Researcher: A glutamate on a helix of reactive intermediate/imine deaminase sits where a nanobody's CDR1 and CDR3 meet the target.

The target sequence is: MSAKKTYDGPIAAAGAPYSPVVEANGLVFISGQIPLDPKSRTVVMGDIHEQTKQTLDNLLGALKAAGCGPEDVLKTTIFLTDIGHYGIVNTIYGEVFHTNPPARSAVQVAALPFNVLIEIEAVAVKPD

The starting nanobody is: EVQLVESGGGVVQPGGSLRLSCAASGFSTRDYSSYWYRQAAGIERELIAAISPGGTAHYVDSVKGRFTISRDNSENTMYLQMNSLRAEDTGLYYCARHRLKRVPGGWHLRDIWGQGTLVTVSS

The two are predicted to dock like this:
Amino acid sequence: MSAKKTYDGPIAAAGAPYSPVVEANGLVFISGQIPLDPKSRTVVMGDIHEQTKQTLDNLLGALKAAGCGPEDVLKTTIFLTDIGHYGIVNTIYGEVFHTNPPARSAVQVAALPFNVLIEIEAVAVKPD
Amino acid sequence: EVQLVESGGGVVQPGGSLRLSCAASGFSTRDYSSYWYRQAAGIERELIAAISPGGTAHYVDSVKGRFTISRDNSENTMYLQMNSLRAEDTGLYYCARHRLKRVPGGWHLRDIWGQGTLVTVSS
Repeated sequence: MSAKKTYDGPIAAAGAPYSPVVEANGLVFISGQIPLDPKSRTVVMGDIHEQTKQTLDNLLGALKAAGCGPEDVLKTTIFLTDIGHYGIVNTIYGEVFHTNPPARSAVQVAALPFNVLIEIEAVAVKPD
Repeated sequence: EVQLVESGGGVVQPGGSLRLSCAASGFSTRDYSSYWYRQAAGIERELIAAISPGGTAHYVDSVKGRFTISRDNSENTMYLQMNSLRAEDTGLYYCARHRLKRVPGGWHLRDIWGQGTLVTVSS
């Protein structure tokens, strides 16, 4: 039984009751990333395109904290407040997950924290 | 190295048309998404259209039905056909790519822009 390890990603939890990144038994669980600017700690005030870019970059930062890259991701879940954004999200998402993409769900939800348009969580496997 | 060069901008009357071109080098338009942005005076750049590797086009509401993004993969060039132009379409038009780049310890999204081509819609 491997001990649970936790990491901060580019956005620290700052005492909130969650860990940005959790690892055990070679698996890495990444908390839902939102389009928060890591420097200013404020929501990116843009459309779905700008918010998806920031969310994916935050996801890449969280993967880095666990020693993972996009090729190590097994599953993503995309939460949207408007499923009509699916096509634009796909274009940017495909830049990150171009080769051997992970399993995926994409769903519309009633609301997301801070009224953001998109949130993405992921599960990855540690590279050898 | 990845480069993008826009052309085809100019002055046109309202209701007119222009076709912008974006010549790409250092990557294949067949394999990667490409994007058109515009920047009006005093405003940040905004996405207006994108085309996926599979050829599917996406538009923001303000240009739907008036603009068409397309590409010619044999020329490694993408296009923006702009019809029914309005004064609010005036601005610098950029093509772009958002590239996943390896950095020490991980990966990062990096934006690559052309120099822009000016479109002026005036009476």

How do they fit together?

Modeller: The structures and effects on binding are all a prediction model's guesses, presumably reasonable but not measured. Numbering runs sequentially along each chain, with no antibody scheme. That glutamate, target Glu95, hydrogen-bonds to binder Ser33 and Tyr35 and forms a salt bridge with binder Arg97. The nanobody's framework covers target His49, while CDR3 stretches across target Lys53, Asp57, Leu60 and Val96.

Researcher: What does H58N/H98L do?

Modeller: It ranks about the same, so the start remains the parent, the best design so far. In CDR2, Asn58 keeps the histidine's contact with target Gly87 but loses Thr91. In CDR3, Leu98 still lies against target Lys53 and Ile92 and adds Glu95. Binder Tyr35 loses its bond to the target backbone, so gains and losses may cancel.

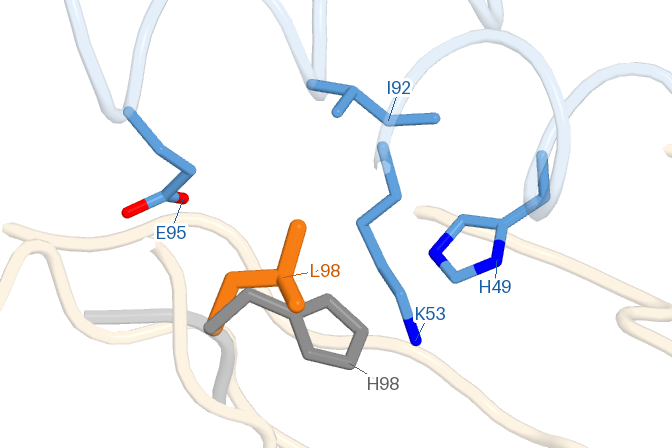
H98L is shown with the old side chain gray, the new one orange, and target His49, Lys53, Ile92 and Glu95 blue. The close-ups each come from a single predicted structure, whose polar contacts are dashed; the discussion ignores those that don't recur across predictions.

Researcher: And P104G, in CDR3?

Modeller: This ranks better and becomes the parent. Glycine keeps proline's backbone hydrogen bond to target Lys64. Binder Leu109 gains contact with target Leu56, while binder His108 loses its bond to target Asp57. A more flexible backbone may let the loop settle more comfortably.

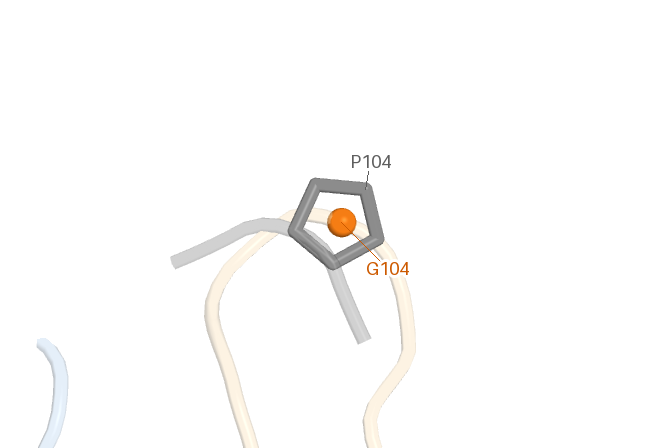
P104G is shown, with no target residue close enough to draw.

Researcher: What about L109F/D111E, in the same loop?

Modeller: It ranks far worse and is dropped. The parent's Leu109 nestles against target Leu56 and Val96, with its backbone bonded to Asp57, and binder Asp111 pairs with target Lys53. The variant cannot be placed reliably. Larger side chains may spoil a close fit, but neither mutation is tested alone.

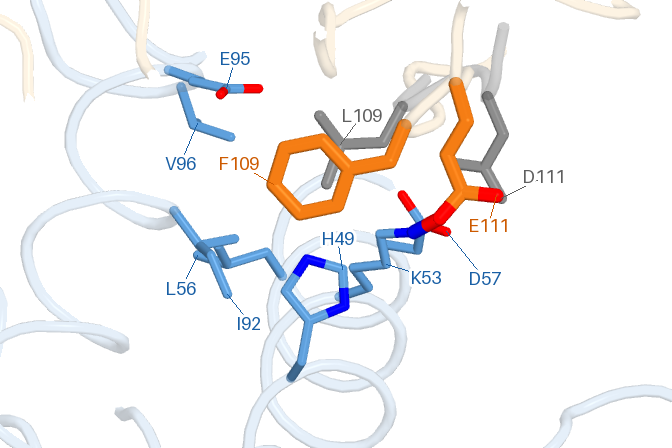
L109F/D111E is shown with target residues including Lys53, Leu56, Asp57 and Val96.

Researcher: How does H98L/W107Y/H108K fare?

Modeller: Its rank is essentially unchanged, and the parent stays. Binder Leu98 retains contact with target Lys53 and Ile92 but cannot make the hydrogen bond this parent's histidine offers target His49. Binder Tyr107 covers target Pro70, as tryptophan does, and adds Leu60, suggesting that either aromatic ring suits this nonpolar patch. Binder position 108 only grazes the target either way.

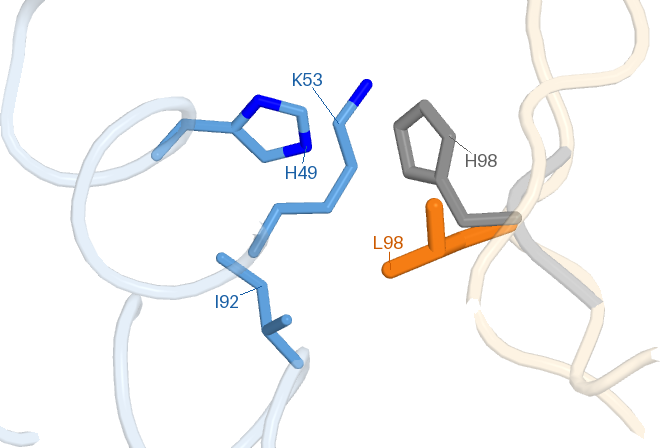
H98L is shown beside target His49, Lys53 and Ile92.

Researcher: What happens with T29V, in CDR1?

Modeller: The design ranks worse, so threonine stays. Neither side chain makes lasting contact with the target, and the contacts do not explain the result.

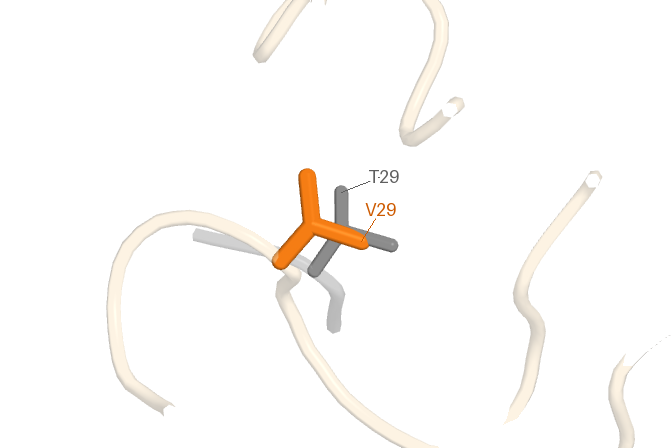
T29V is shown, with no target residue within drawing range.

Researcher: And the step P53R/H58N/H108K?

Modeller: It ranks better, and all three mutations carry forward. In CDR2, Pro53 has no steady partner, whereas Arg53 forms a salt bridge with target Glu95 and hydrogen-bonds to the target's Gly94 backbone and His98. Binder Asn58 adds a bond to the backbone of target Gly87, while binder Lys108 remains marginal. A long, positive side chain reaching the glutamate is a plausible explanation, though this step does not isolate it.

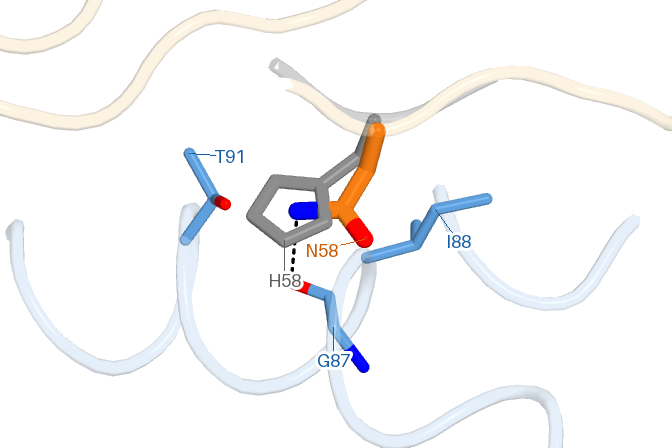
H58N is shown with target Gly87, Ile88 and Thr91.

Researcher: What does S33A do in CDR1?

Modeller: It ranks level with the parent and is not kept. Alanine preserves the backbone hydrogen bond to target Glu95 but lacks the hydroxyl for serine's side-chain bond. Binder Arg53 also loses its bond to target Gly94. Neither lost bond appears essential.

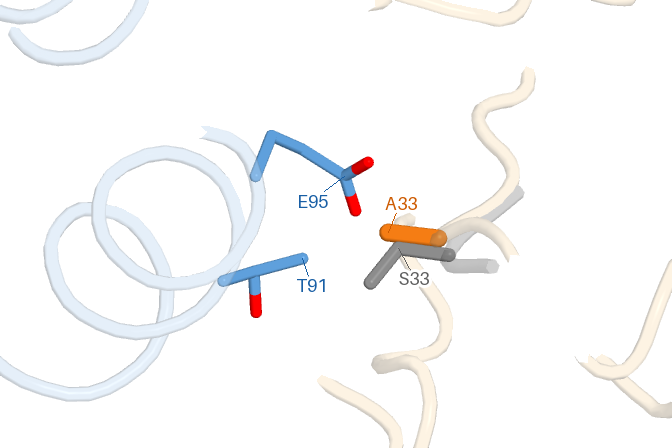
S33A is shown beside target Thr91 and Glu95.

Researcher: How about R53N/L100N/G105Y?

Modeller: That combination ranks far worse and is discarded. No dependable arrangement emerges, so only the old contacts offer clues. Asparagine at binder position 53 lacks the charge to pair with target Glu95. In CDR3, polar Asn100 replaces a leucine resting on nonpolar target Leu60 and Val96, and bulky Tyr105 replaces a glycine skimming target Lys64. Any of these could contribute.

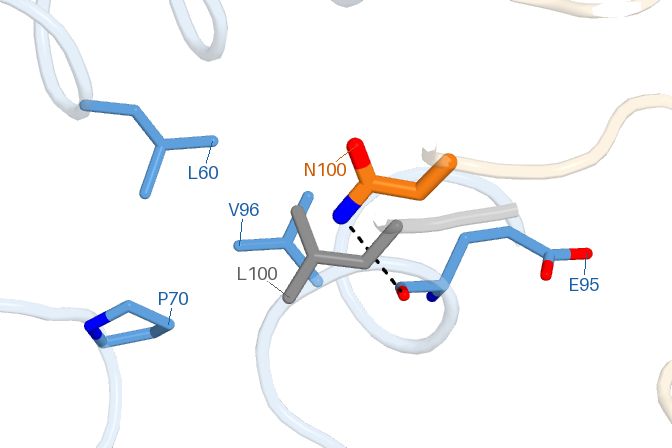
L100N is shown with target Leu60, Pro70, Glu95 and Val96.

Researcher: What does H98Q do in the binder's CDR3?

Modeller: It ranks far worse, leaving the parent in place. Histidine rests against target Ile92, whereas glutamine only brushes it and its neighbours. Binder Tyr35, Arg53 and Asn58 also lose hydrogen bonds. Since leucine is tolerated in earlier combinations, a flexible polar amide probably fills this space less well than a ring or a branched hydrocarbon.

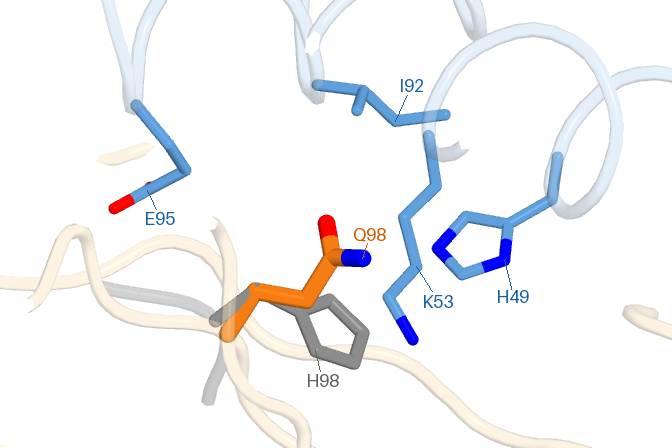
H98Q is shown among target His49, Lys53, Ile92 and Glu95.

Researcher: And A50R/S52D/H98Y?

Modeller: This also ranks far worse and is set aside. In CDR2, Ala50 and Ser52 lightly touch target Thr91, but their charged replacements find no steady partner, and binder Asn58 leaves target Gly87. Binder Tyr98 keeps target Ile92, reaches Glu95 and bonds to His49, and binder Arg45 gains a salt bridge to target Glu50. Added charge or bulk may shift the interface despite these new contacts, though no single mutation can be blamed.

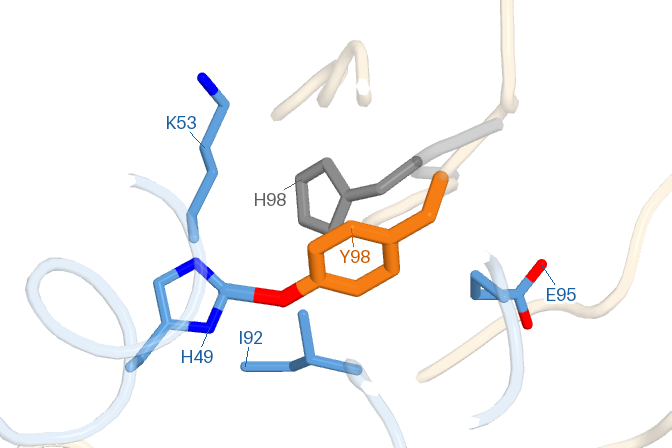
H98Y is shown among target His49, Lys53, Ile92 and Glu95.

Researcher: What comes of S33N/W107S?

Modeller: The pair ranks worse, so the parent stands. Binder Asn33 bonds to target Glu95 and Thr91 but loses serine's backbone bond to the glutamate. Binder Ser107 scarcely reaches target Leu60 and Pro70, which tryptophan covers. Uncovering that nonpolar patch may be the cost, although binder Arg53 also loses contacts with target Gly94 and His98.

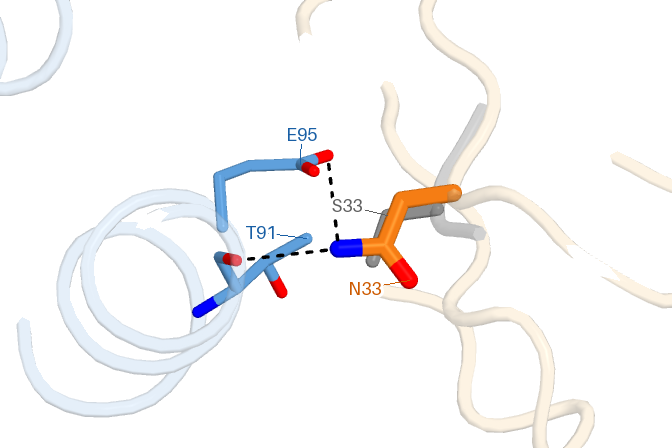
S33N is shown beside target Thr91 and Glu95.

Researcher: How does S33F/L109V compare?

Modeller: It ranks far worse and is not adopted. Its position on the target is uncertain. Phenylalanine puts a large ring where serine bonds to target Glu95, and valine may be too short to match leucine's contact with target Leu56 and Val96. Crowding, a gap or both could be responsible.

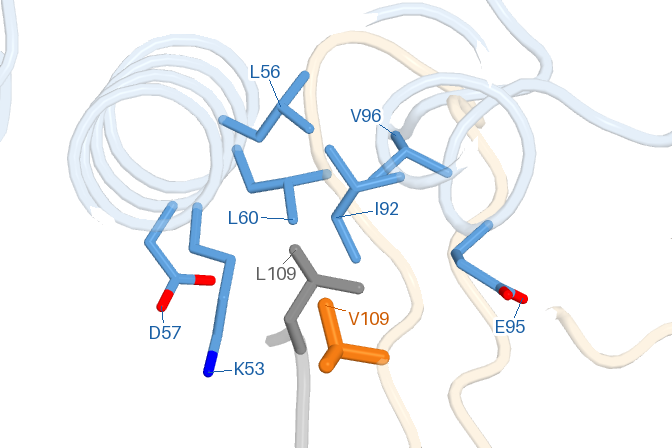
L109V is laid onto the parent's pose, near target residues including Leu56, Asp57 and Val96.

Researcher: And S33M/I51L/G105W?

Modeller: Again the variant ranks far worse and is dropped, with no trustworthy placement. Methionine replaces the small serine beside target Glu95, and tryptophan replaces the glycine near target Lys64. Ile51 in CDR2 has no steady target contact to lose. Excess bulk at binder position 33 or 105 would fit the earlier steps, but remains an inference.

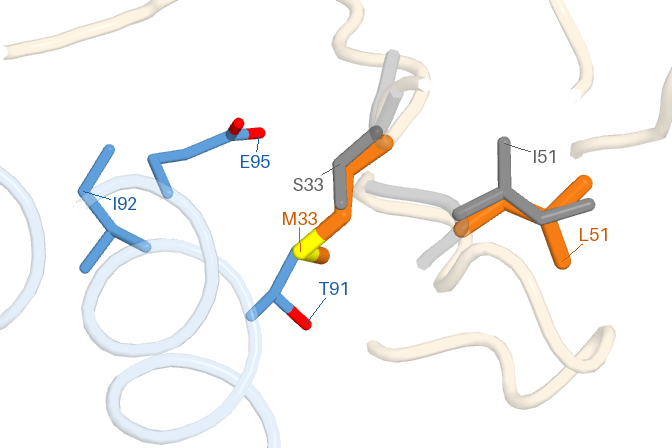
S33M/I51L is laid onto the parent's pose, near target Thr91, Ile92 and Glu95.

Researcher: What does H98L do alone?

Modeller: It ranks about even, so the parent is unchanged. Leucine extends histidine's contact with target Ile92 to Lys53 and Glu95, whose carbon stems can accommodate a nonpolar neighbour. Binder Tyr35 trades its bond to target Glu95 for contact with Ile92, and binder Leu100 leaves target Leu60. The exchanges appear to balance.

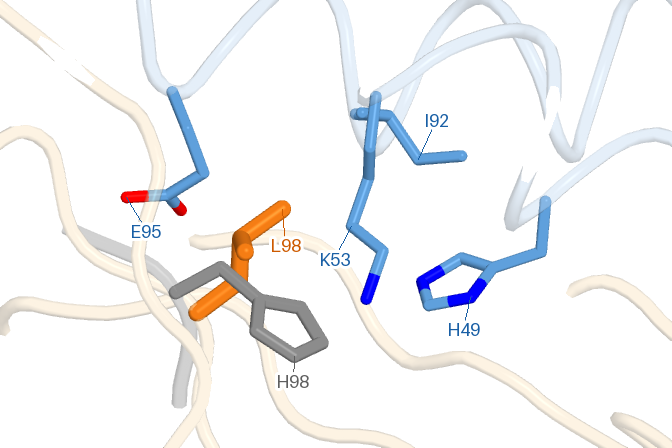
H98L is shown with target His49, Lys53, Ile92 and Glu95.

Researcher: And H98L/R99A?

Modeller: Together they rank better and give the new parent. Binder Leu98 makes the same contacts as in the previous step, so the comparison points to R99A, at least alongside leucine. Binder Arg99 has no steady target contact, and Ala99 only grazes target Glu95, while binder Ser52 now rests on target Thr91. Removing a long, charged side chain may help CDR3 settle, but the contacts explain little.

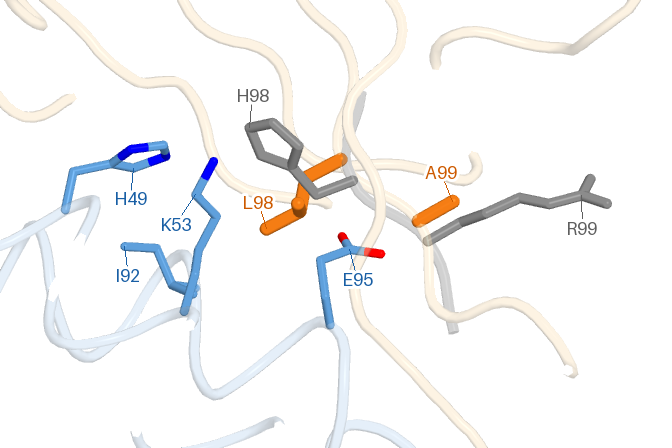
H98L/R99A is shown with target His49, Lys53, Ile92 and Glu95.

Researcher: What about S28T/S33G/R53P?

Modeller: It ranks worse and is not carried forward. Position 28 in CDR1 has no lasting target contact either way. Binder Gly33 keeps only the backbone bond to target Glu95, and binder Pro53 gives up arginine's salt bridge to that glutamate and its contact with target His98. Binder Tyr35 regains its bond to the glutamate, but that apparently does not compensate. The mutations' separate effects are unresolved.

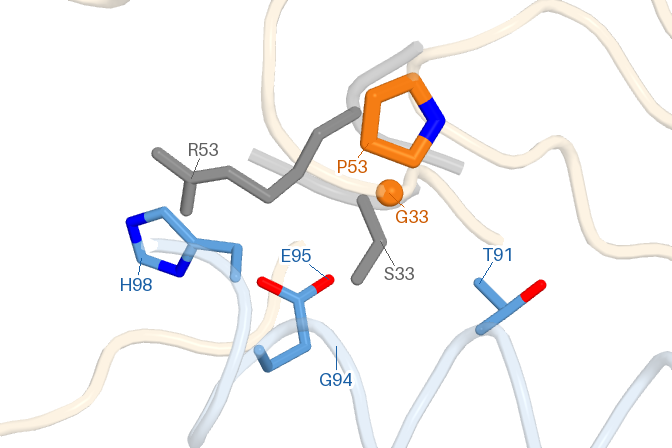
S33G/R53P is shown with target Thr91, Gly94, Glu95 and His98.

Researcher: Which design is best overall?

Modeller: The one carrying P53R/H58N/H98L/R99A/P104G/H108K. It ranks far better than the start, and its interface is predicted with confidence.

Its sequence is: EVQLVESGGGVVQPGGSLRLSCAASGFSTRDYSSYWYRQAAGIERELIAAISRGGTANYVDSVKGRFTISRDNSENTMYLQMNSLRAEDTGLYYCARLALKRVGGGWKLRDIWGQGTLVTVSS

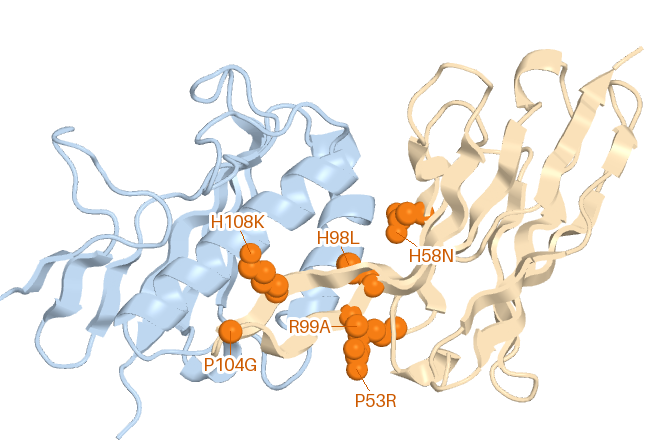
The final complex is shown with the target pale blue, the binder pale orange and side chains that differ from the start as orange spheres.

Researcher: What does this target want from a binder?

Modeller: Around target Glu95, the predictions favor a small residue at binder position 33, serine or alanine, with its backbone bonded to the glutamate, and arginine at 53 supplying the opposite charge. Binder Tyr35, Tyr37 and Leu47 cover target His49, though no step tests replacements. Against target Ile92, binder position 98 accepts leucine or histidine, and the leucine does better with alanine at 99.

Along the rest of CDR3, the favored designs have glycine at 104, leucines at 100 and 109 against target Val96, an aromatic ring at binder 107 over target Leu60 and Pro70, and binder Asp111 opposite target Lys53.

The predictions argue directly against glutamine at binder position 98 and valine at 29. Less certainly, because the mutations come in groups, they disfavor bulk at 33 or 105, charge at 50 and 52, small polar residues at 100 or 107, and resizing the side chains at 109 and 111.